Mutating a Minibinder Against a Pseudomonas TonB Domain

A tryptophan in a loop of the target, a TonB domain protein from Pseudomonas, marked the site addressed by a helical minibinder of 94 residues. In the starting design, the binder's first helix lay along this loop and the neighbouring strands, while its second helix also reached the strands. Every structure and binding outcome described here came from computational prediction rather than measurement.

Target sequence: MNNSPPVYPPAAARRHQEGTTLLRVHVLPSGRTDQVQVLQSSGVPALDEAAQAAVRQWTFIPAKRGDTPVEGWVNVPLAFKLAP

Starting binder sequence: SFREEARIQIELNFNLAKEQFTNAVRRLKERGEFTEENIERLLANRKELAMIFLKDALADLEKPEDRALFIELFEKEYEELKKAFAEIIERFRQ

Computed backbone of the complex, before any changes:
Amino acid sequence: MNNSPPVYPPAAARRHQEGTTLLRVHVLPSGRTDQVQVLQSSGVPALDEAAQAAVRQWTFIPAKRGDTPVEGWVNVPLAFKLAP
Amino acid sequence: SFREEARIQIELNFNLAKEQFTNAVRRLKERGEFTEENIERLLANRKELAMIFLKDALADLEKPEDRALFIELFEKEYEELKKAFAEIIERFRQ
């Protein structure tokens, strides 16, 4: 399943604001997430919010123990960079 | 346990890496840009992201034995990830 990248907030793009948001994500056995925490801010709240909004919609392939899907945590970096 | 949590974290990261790599290769093919140069760039980017993941994970670990164990698990799974990337590339090659 394709997971859409975060939407670059237009105001942040106009201001040339860039950064990387590091998210800590709890992935359920279903592959859905029920917790998305900002572990390290990009320094721009709008970028952090866009990163969280995107990841909340993602469906992960869950980790397995044997053939059984299990829950787990993963840190996910999301970089916001404007084209050169 | 720490070992199981580390294994799960690595697996989740690498599952995401495989999905993102598959999508990137597919897009190259669809755009007529499936070239050795572009594939090498995608692979280099994936290696960089894997190293960032490792560095970040190790930064949270205070005990040398925990760091050593995480590295061991990471290296084992990373060899499998590289094989998976190769298989993905061959899937899209004509």

Each trial mutated the best design so far, called the reference, and was compared with it. The starting design was the first reference.

Trial 1 tested R7D+N15Y in the first helix. Binder Arg7 had hydrogen-bonded to the backbone of target Lys64, while binder Asn15 had rested against target Ile61 and bonded to its backbone. Introduced into this binder, the pair was a large setback for predicted binding. The variant could not be placed reliably on the target. Both backbone bonds may have been lost, but neither mutation could be blamed alone.

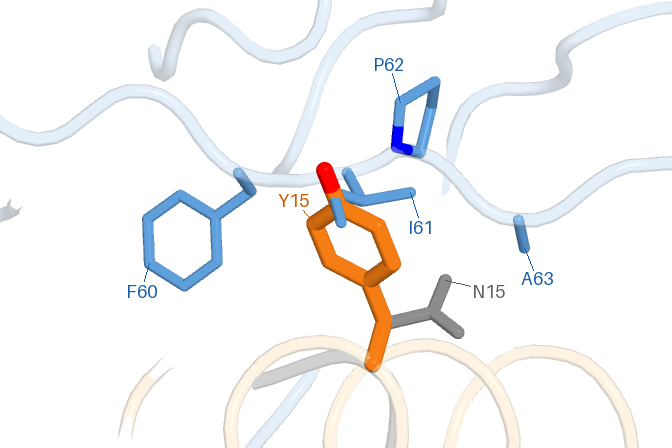
N15Y near target Ile61 and Pro62, with the variant overlaid on the earlier pose, the old side chain gray, the new one orange and target residues blue. Only one of the repeated predictions is pictured each time, with dashes for its possible hydrogen bonds; the text follows the consensus of the predictions, so the two can differ.

Trial 2 combined N15I+D56Y. Binder Asn15 had contacted target Ile61, and Asp56, in the second helix, had touched target Leu22 and hydrogen-bonded to Asn75. Predicted binding fell far below that of the reference. Ile15 still touched Ile61, and Tyr56 lay against target Leu22 and Leu39, but the hydrogen bonds at both positions were gone. Nonpolar contact apparently did not compensate for them.

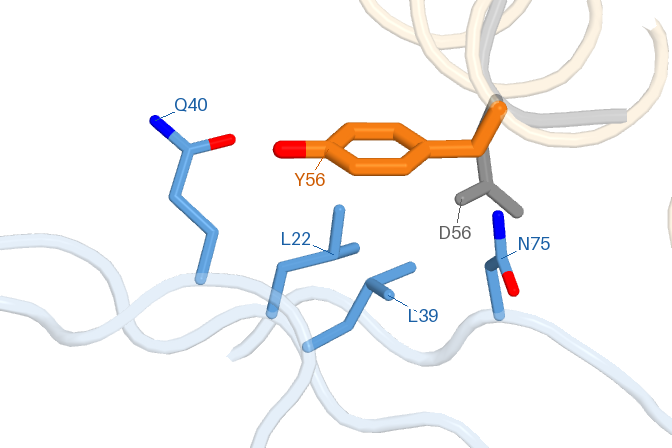
D56Y near target Leu22, Leu39 and Asn75, with the old binder overlaid on the new pose.

Trial 3 introduced Q9F+N15M, replacing the binder glutamine that lay against target Val74 and the asparagine bonded to target Ile61. Were these mutations adopted, the target was expected to be held far more weakly. No dependable arrangement of the complex emerged, so contacts could not explain the result.

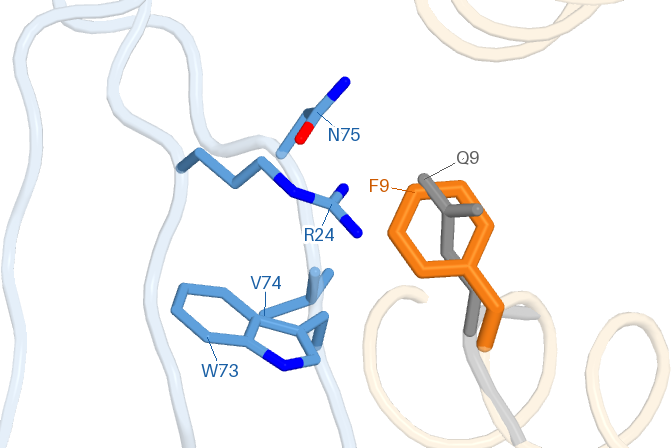
Q9F near target Trp73, Val74 and Asn75, with the variant overlaid on the earlier pose.

Trial 4 made N15W alone, exchanging the small amide beside target Ile61 for an indole ring. With it, the design ranked far below the reference in predicted binding. Its position on the target was again uncertain, but this time the loss belonged to a single mutation. Asparagine probably suited the spot because it could bond to the loop's backbone while occupying little space.

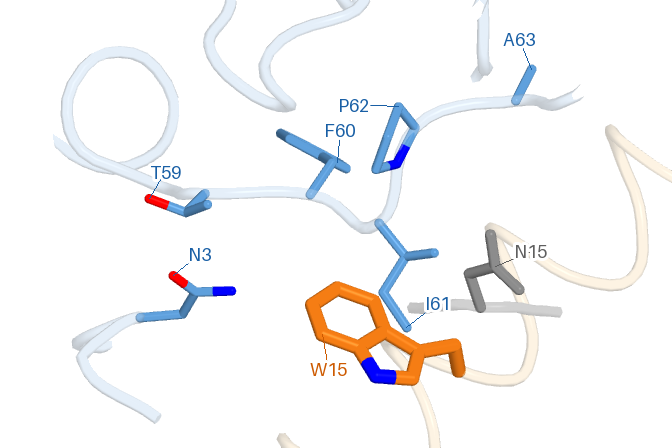
N15W beside the target loop from Thr59 to Ala63.

Trial 5 tested I8N+D56T. Binder Ile8 had nestled against target Ala63 and Val70, and binder Asp56 had contacted target Leu22 and Asn75. The pair proved a severe setback for modelled binding. Asn8 retained Ala63 but lost Val70, while Thr56 retained Leu22 but made no bond to Asn75. Either the thinner hydrophobic packing or the missing bond could have been responsible.

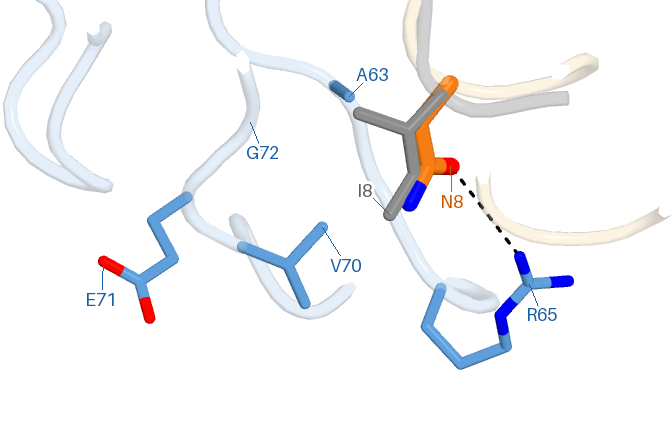
I8N near target Ala63 and Val70.

Trial 6 introduced L12Q. Binder Leu12 had sat among target Val27, Pro62, Ala63, Gly72 and Val74. Computed binding went sharply down relative to the reference, which remained the starting design. Gln12 kept most of these neighbours and even hydrogen-bonded to the Ala63 backbone. The likely cost was burial of a polar amide in a largely nonpolar hollow, where the new bond could not repay the loss of surrounding water.

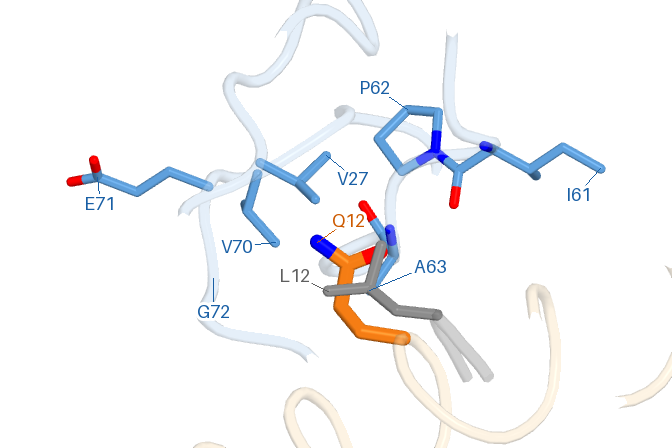
L12Q among target Val27, Pro62, Ala63 and Gly72.

Trial 7 combined E19Q+D60E. Glu19, in the first helix, had only grazed target Met1, Asn3 and Thr59, and Asp60, in the second, had scarcely reached target Asn75. With these mutations, the target was predicted to be held more tightly, and the variant became the reference. Gln19 packed against target Ile61 and bonded to the backbones of Thr59 and Ile61. Glu60 made only glancing contacts, and binder Asp56 lost its bond to Asn75. Unlike glutamate, glutamine can donate hydrogen bonds to backbone carbonyls, which offered a plausible explanation, although neither mutation was tested alone.

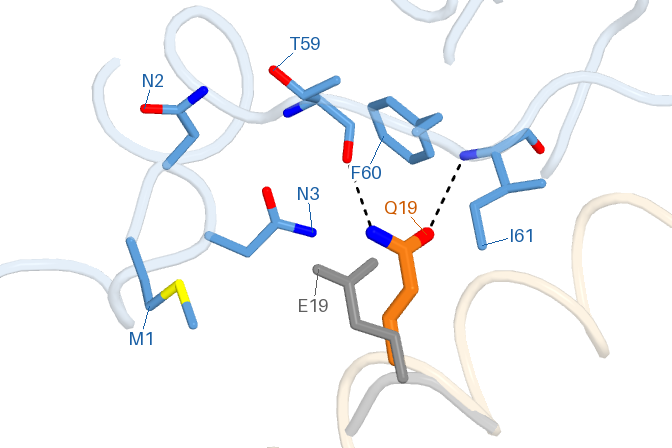
E19Q near target Asn3, Thr59 and Ile61.

Trial 8 tested E4R+D56A. Binder Glu4 had formed a salt bridge with target Arg65, while binder Asp56 now only brushed target Leu22. The variant ranked roughly alongside the reference in predicted binding and was not kept. Arg4 placed a positive charge near Arg65, and Ala56 remained marginal. Elsewhere, binder Glu48 paired with target Lys81, and binder Gln9 and Ile52 met target Val74 and Pro77, respectively. These gains may have offset the repulsion, or the original salt bridge may have contributed little.

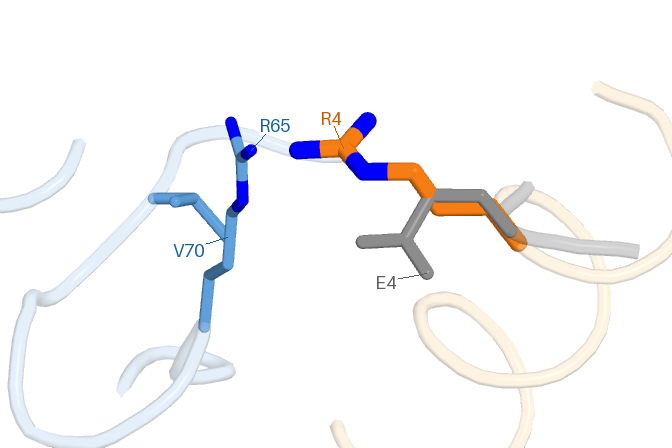
E4R near target Arg65 and Val70.

Trial 9 introduced R7P+N15H. Binder Arg7 had bonded to the target backbone at Lys64, and binder Asn15 at Ile61 and Pro62. Together, the mutations were a large setback for predicted binding. Pro7 made no lasting contact, and His15 touched Ile61 without the backbone bonds. Proline may also have distorted the helix, so the loss could not be assigned to position 15 alone.

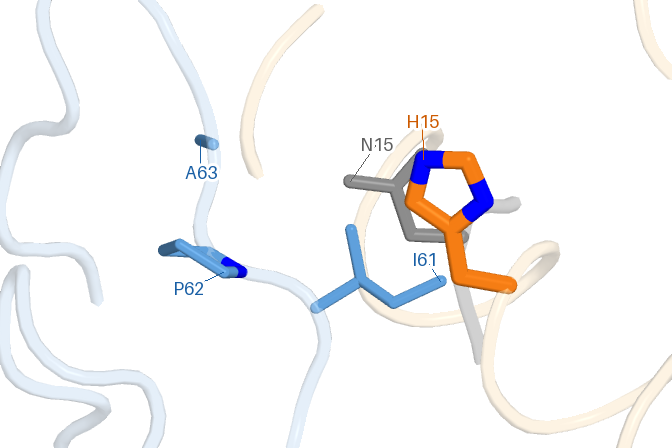
N15H beside target Ile61, Pro62 and Ala63.

Trial 10 made L16K in the first helix, where Leu16 had packed against target Trp58, Phe60 and Val76. Modelled binding was down compared with the reference. Of these partners, Lys16 kept only Trp58. A charged side chain probably suited this hydrophobic patch poorly, and a new salt bridge between binder Glu60 and target Arg24 did not appear to make up the difference.

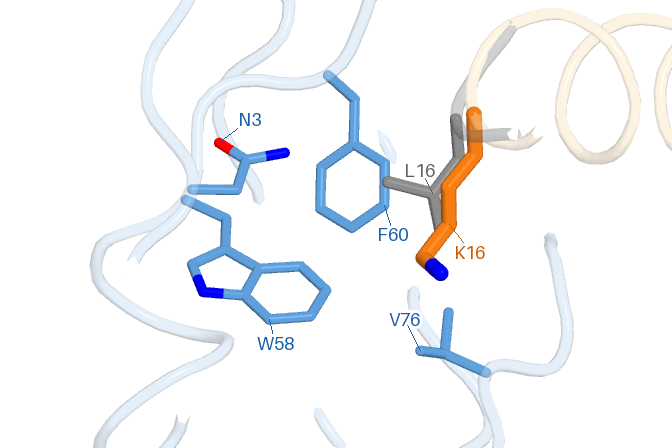
L16K near target Trp58, Phe60 and Val76.

Trial 11 combined E4R+L16V, altering the binder's partner for target Arg65 and its leucine on the Trp58 patch. Had the pair been adopted, the expected hold on the target would have been far weaker. Arg4 lay against the like-charged Arg65, and Val16 reached only target Phe60. Because E4R had been tolerated alongside D56A, suspicion fell on valine, which is shorter than leucine and less favorable in a helix, although it was not tested separately.

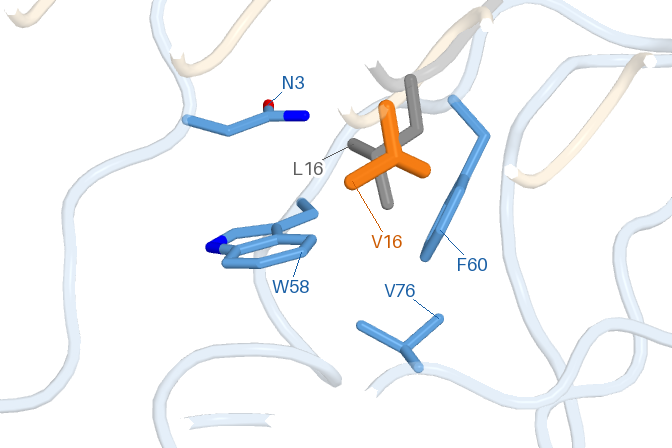
L16V near target Trp58, Phe60 and Val76.

Trial 12 tested L16Y, placing an aromatic ring where the binder's leucine had met target Trp58, Phe60 and Val76. The design ranked far below the reference as a predicted binder. Tyr16 kept all these partners, and binder Asn13 gained contacts with target Val74 and Asn75, so the contacts did not account for the loss. Taken with the lysine and valine variants, the result suggested that the patch preferred leucine's particular size and shape.

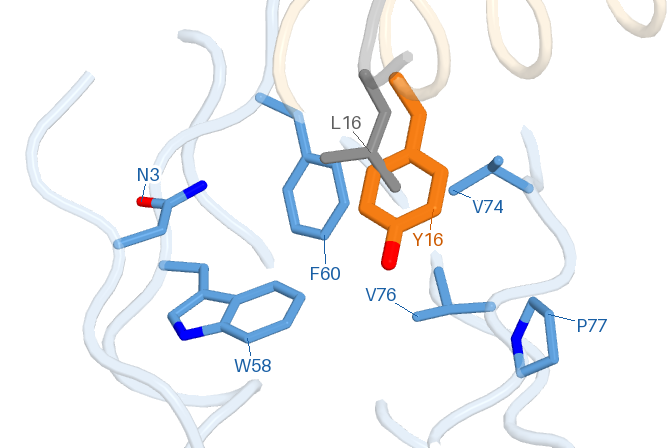
L16Y among target Trp58, Phe60, Val74 and Val76.

Trial 13 introduced E11Q. Binder Glu11 had touched target Ala63 and hydrogen-bonded to the Lys64 backbone. The mutation was essentially neutral for computed binding and was not carried forward. Gln11 reproduced the same contacts, implying that length and hydrogen bonding mattered more here than negative charge.

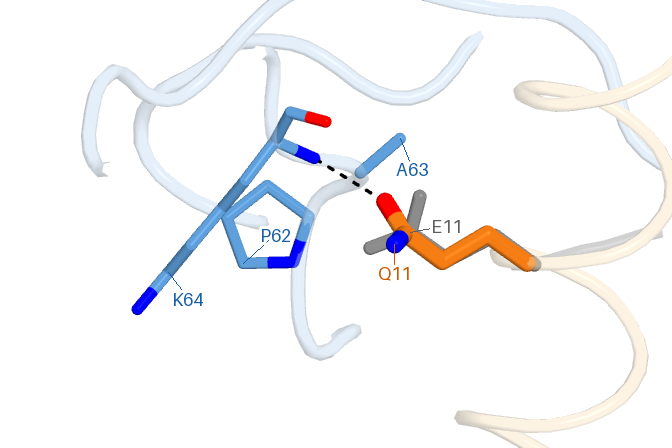
E11Q beside target Pro62, Ala63 and Lys64.

Trial 14 made D56S in the second helix, where the reference's aspartate only skimmed target Leu22. Predicted binding went up, and the variant became the reference. Ser56 settled against Leu22 and hydrogen-bonded to target Asn75. Binder Gln9 and Asn13 also bonded to the Asn75 backbone, and Gln9 regained target Val74. A small, uncharged hydroxyl side chain probably fitted closely against these strands. Alanine had lacked the hydroxyl, and the bulkier threonine and tyrosine had not formed the bond, although each had been accompanied by another mutation.

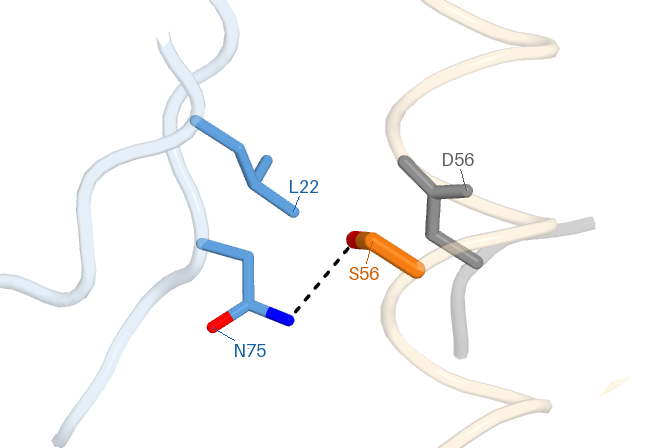
D56S near target Leu22 and Asn75.

Trial 15 tested Q9V+Q19M. Binder Gln9 had touched target Val74 and bonded to the Asn75 backbone, while binder Gln19 had rested on target Ile61. With the pair in place, the target was predicted to be held much more weakly. Val9 only grazed target Trp73, Met19 turned to target Met1 and Asn3, and binder Ser56 lost its packing on target Leu22. Removing both amides apparently loosened contact with strand and loop alike, but their separate contributions remained unknown.

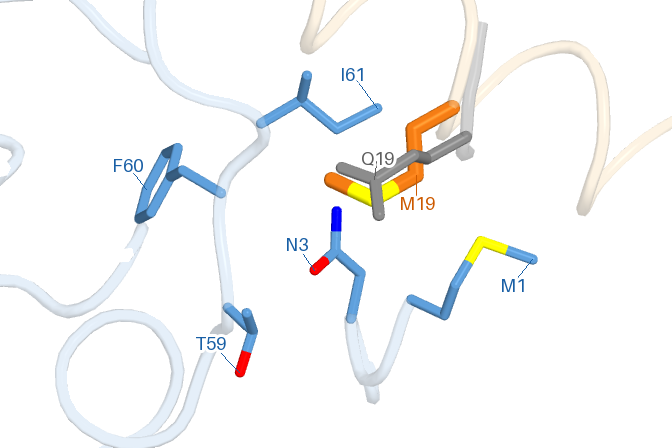
Q19M near target Met1, Asn3 and Ile61.

Trial 16 combined N13F+E72R. Binder Asn13 had bonded to the backbone of target Asn75, whereas Glu72, in the binder's third helix, had made no persistent target contact. The variant ranked above the reference in predicted binding and replaced it. Phe13 gave up the hydrogen bond and packed against target Pro77, while Arg72 likewise found no steady partner. Aromatic rings often pack well on proline, which may explain the gain, although an indirect effect of the charge reversal could not be excluded.

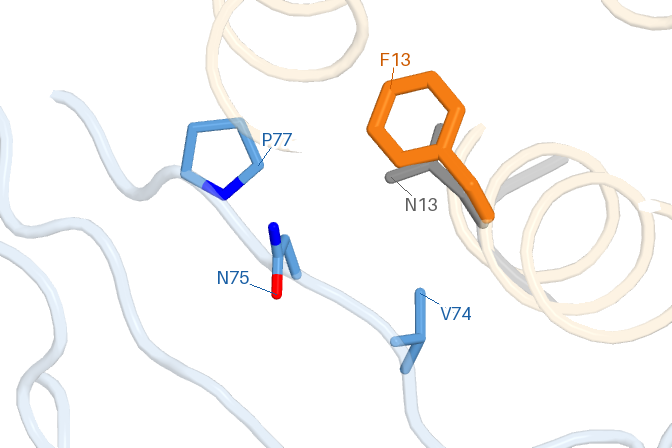
N13F near target Val74, Asn75 and Pro77.

The best design overall therefore carried N13F+E19Q+D56S+D60E+E72R. Its predicted binding was far better than that of the starting design, and its interface was modelled with confidence.

Final binder sequence: SFREEARIQIELFFNLAKQQFTNAVRRLKERGEFTEENIERLLANRKELAMIFLKSALAELEKPEDRALFIRLFEKEYEELKKAFAEIIERFRQ

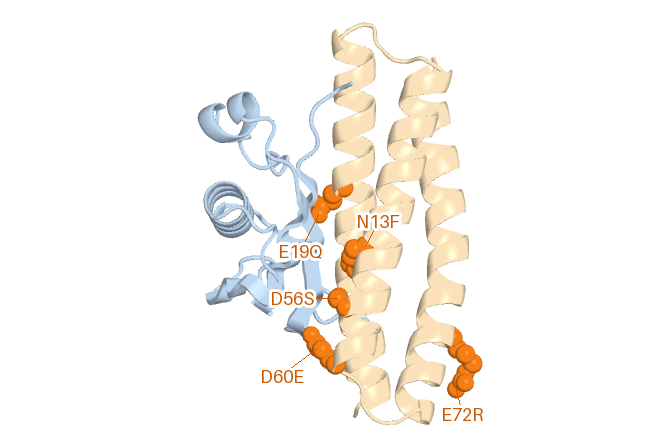
The final complex, with the target pale blue, the binder pale orange and side chains that differ from the start shown as orange spheres.

The predictions favored a binder whose first helix carried a hydrophobic core: Leu12 in the hollow around target Val27, Pro62 and Val74, and Leu16 against target Trp58, Phe60 and Val76. Paired mutations gave less direct support to Ile8 beside target Val70 and Phe13 on target Pro77. Around this core, the favored binder residues were polar, with a compact Asn15 bonding to the target Ile61 backbone, Gln19 nearby, Gln9 reaching the target Asn75 backbone, and Arg7 and either glutamate or glutamine at position 11 reaching that of target Lys64. On the second helix, the predictions preferred a small serine at position 56, and the final model added salt bridges from binder Glu48 and Glu60 to target Lys81 and Arg24, respectively.

They disfavored a polar amide at binder position 12 and a charged, shorter or aromatic replacement for Leu16. Every variant that replaced Asn15 also fared poorly, as did the one that exchanged both Gln9 and Gln19 for nonpolar residues. In these models, the target wanted closely fitting hydrophobic side chains on its nonpolar patches and hydrogen-bonding partners wherever its backbone lay exposed.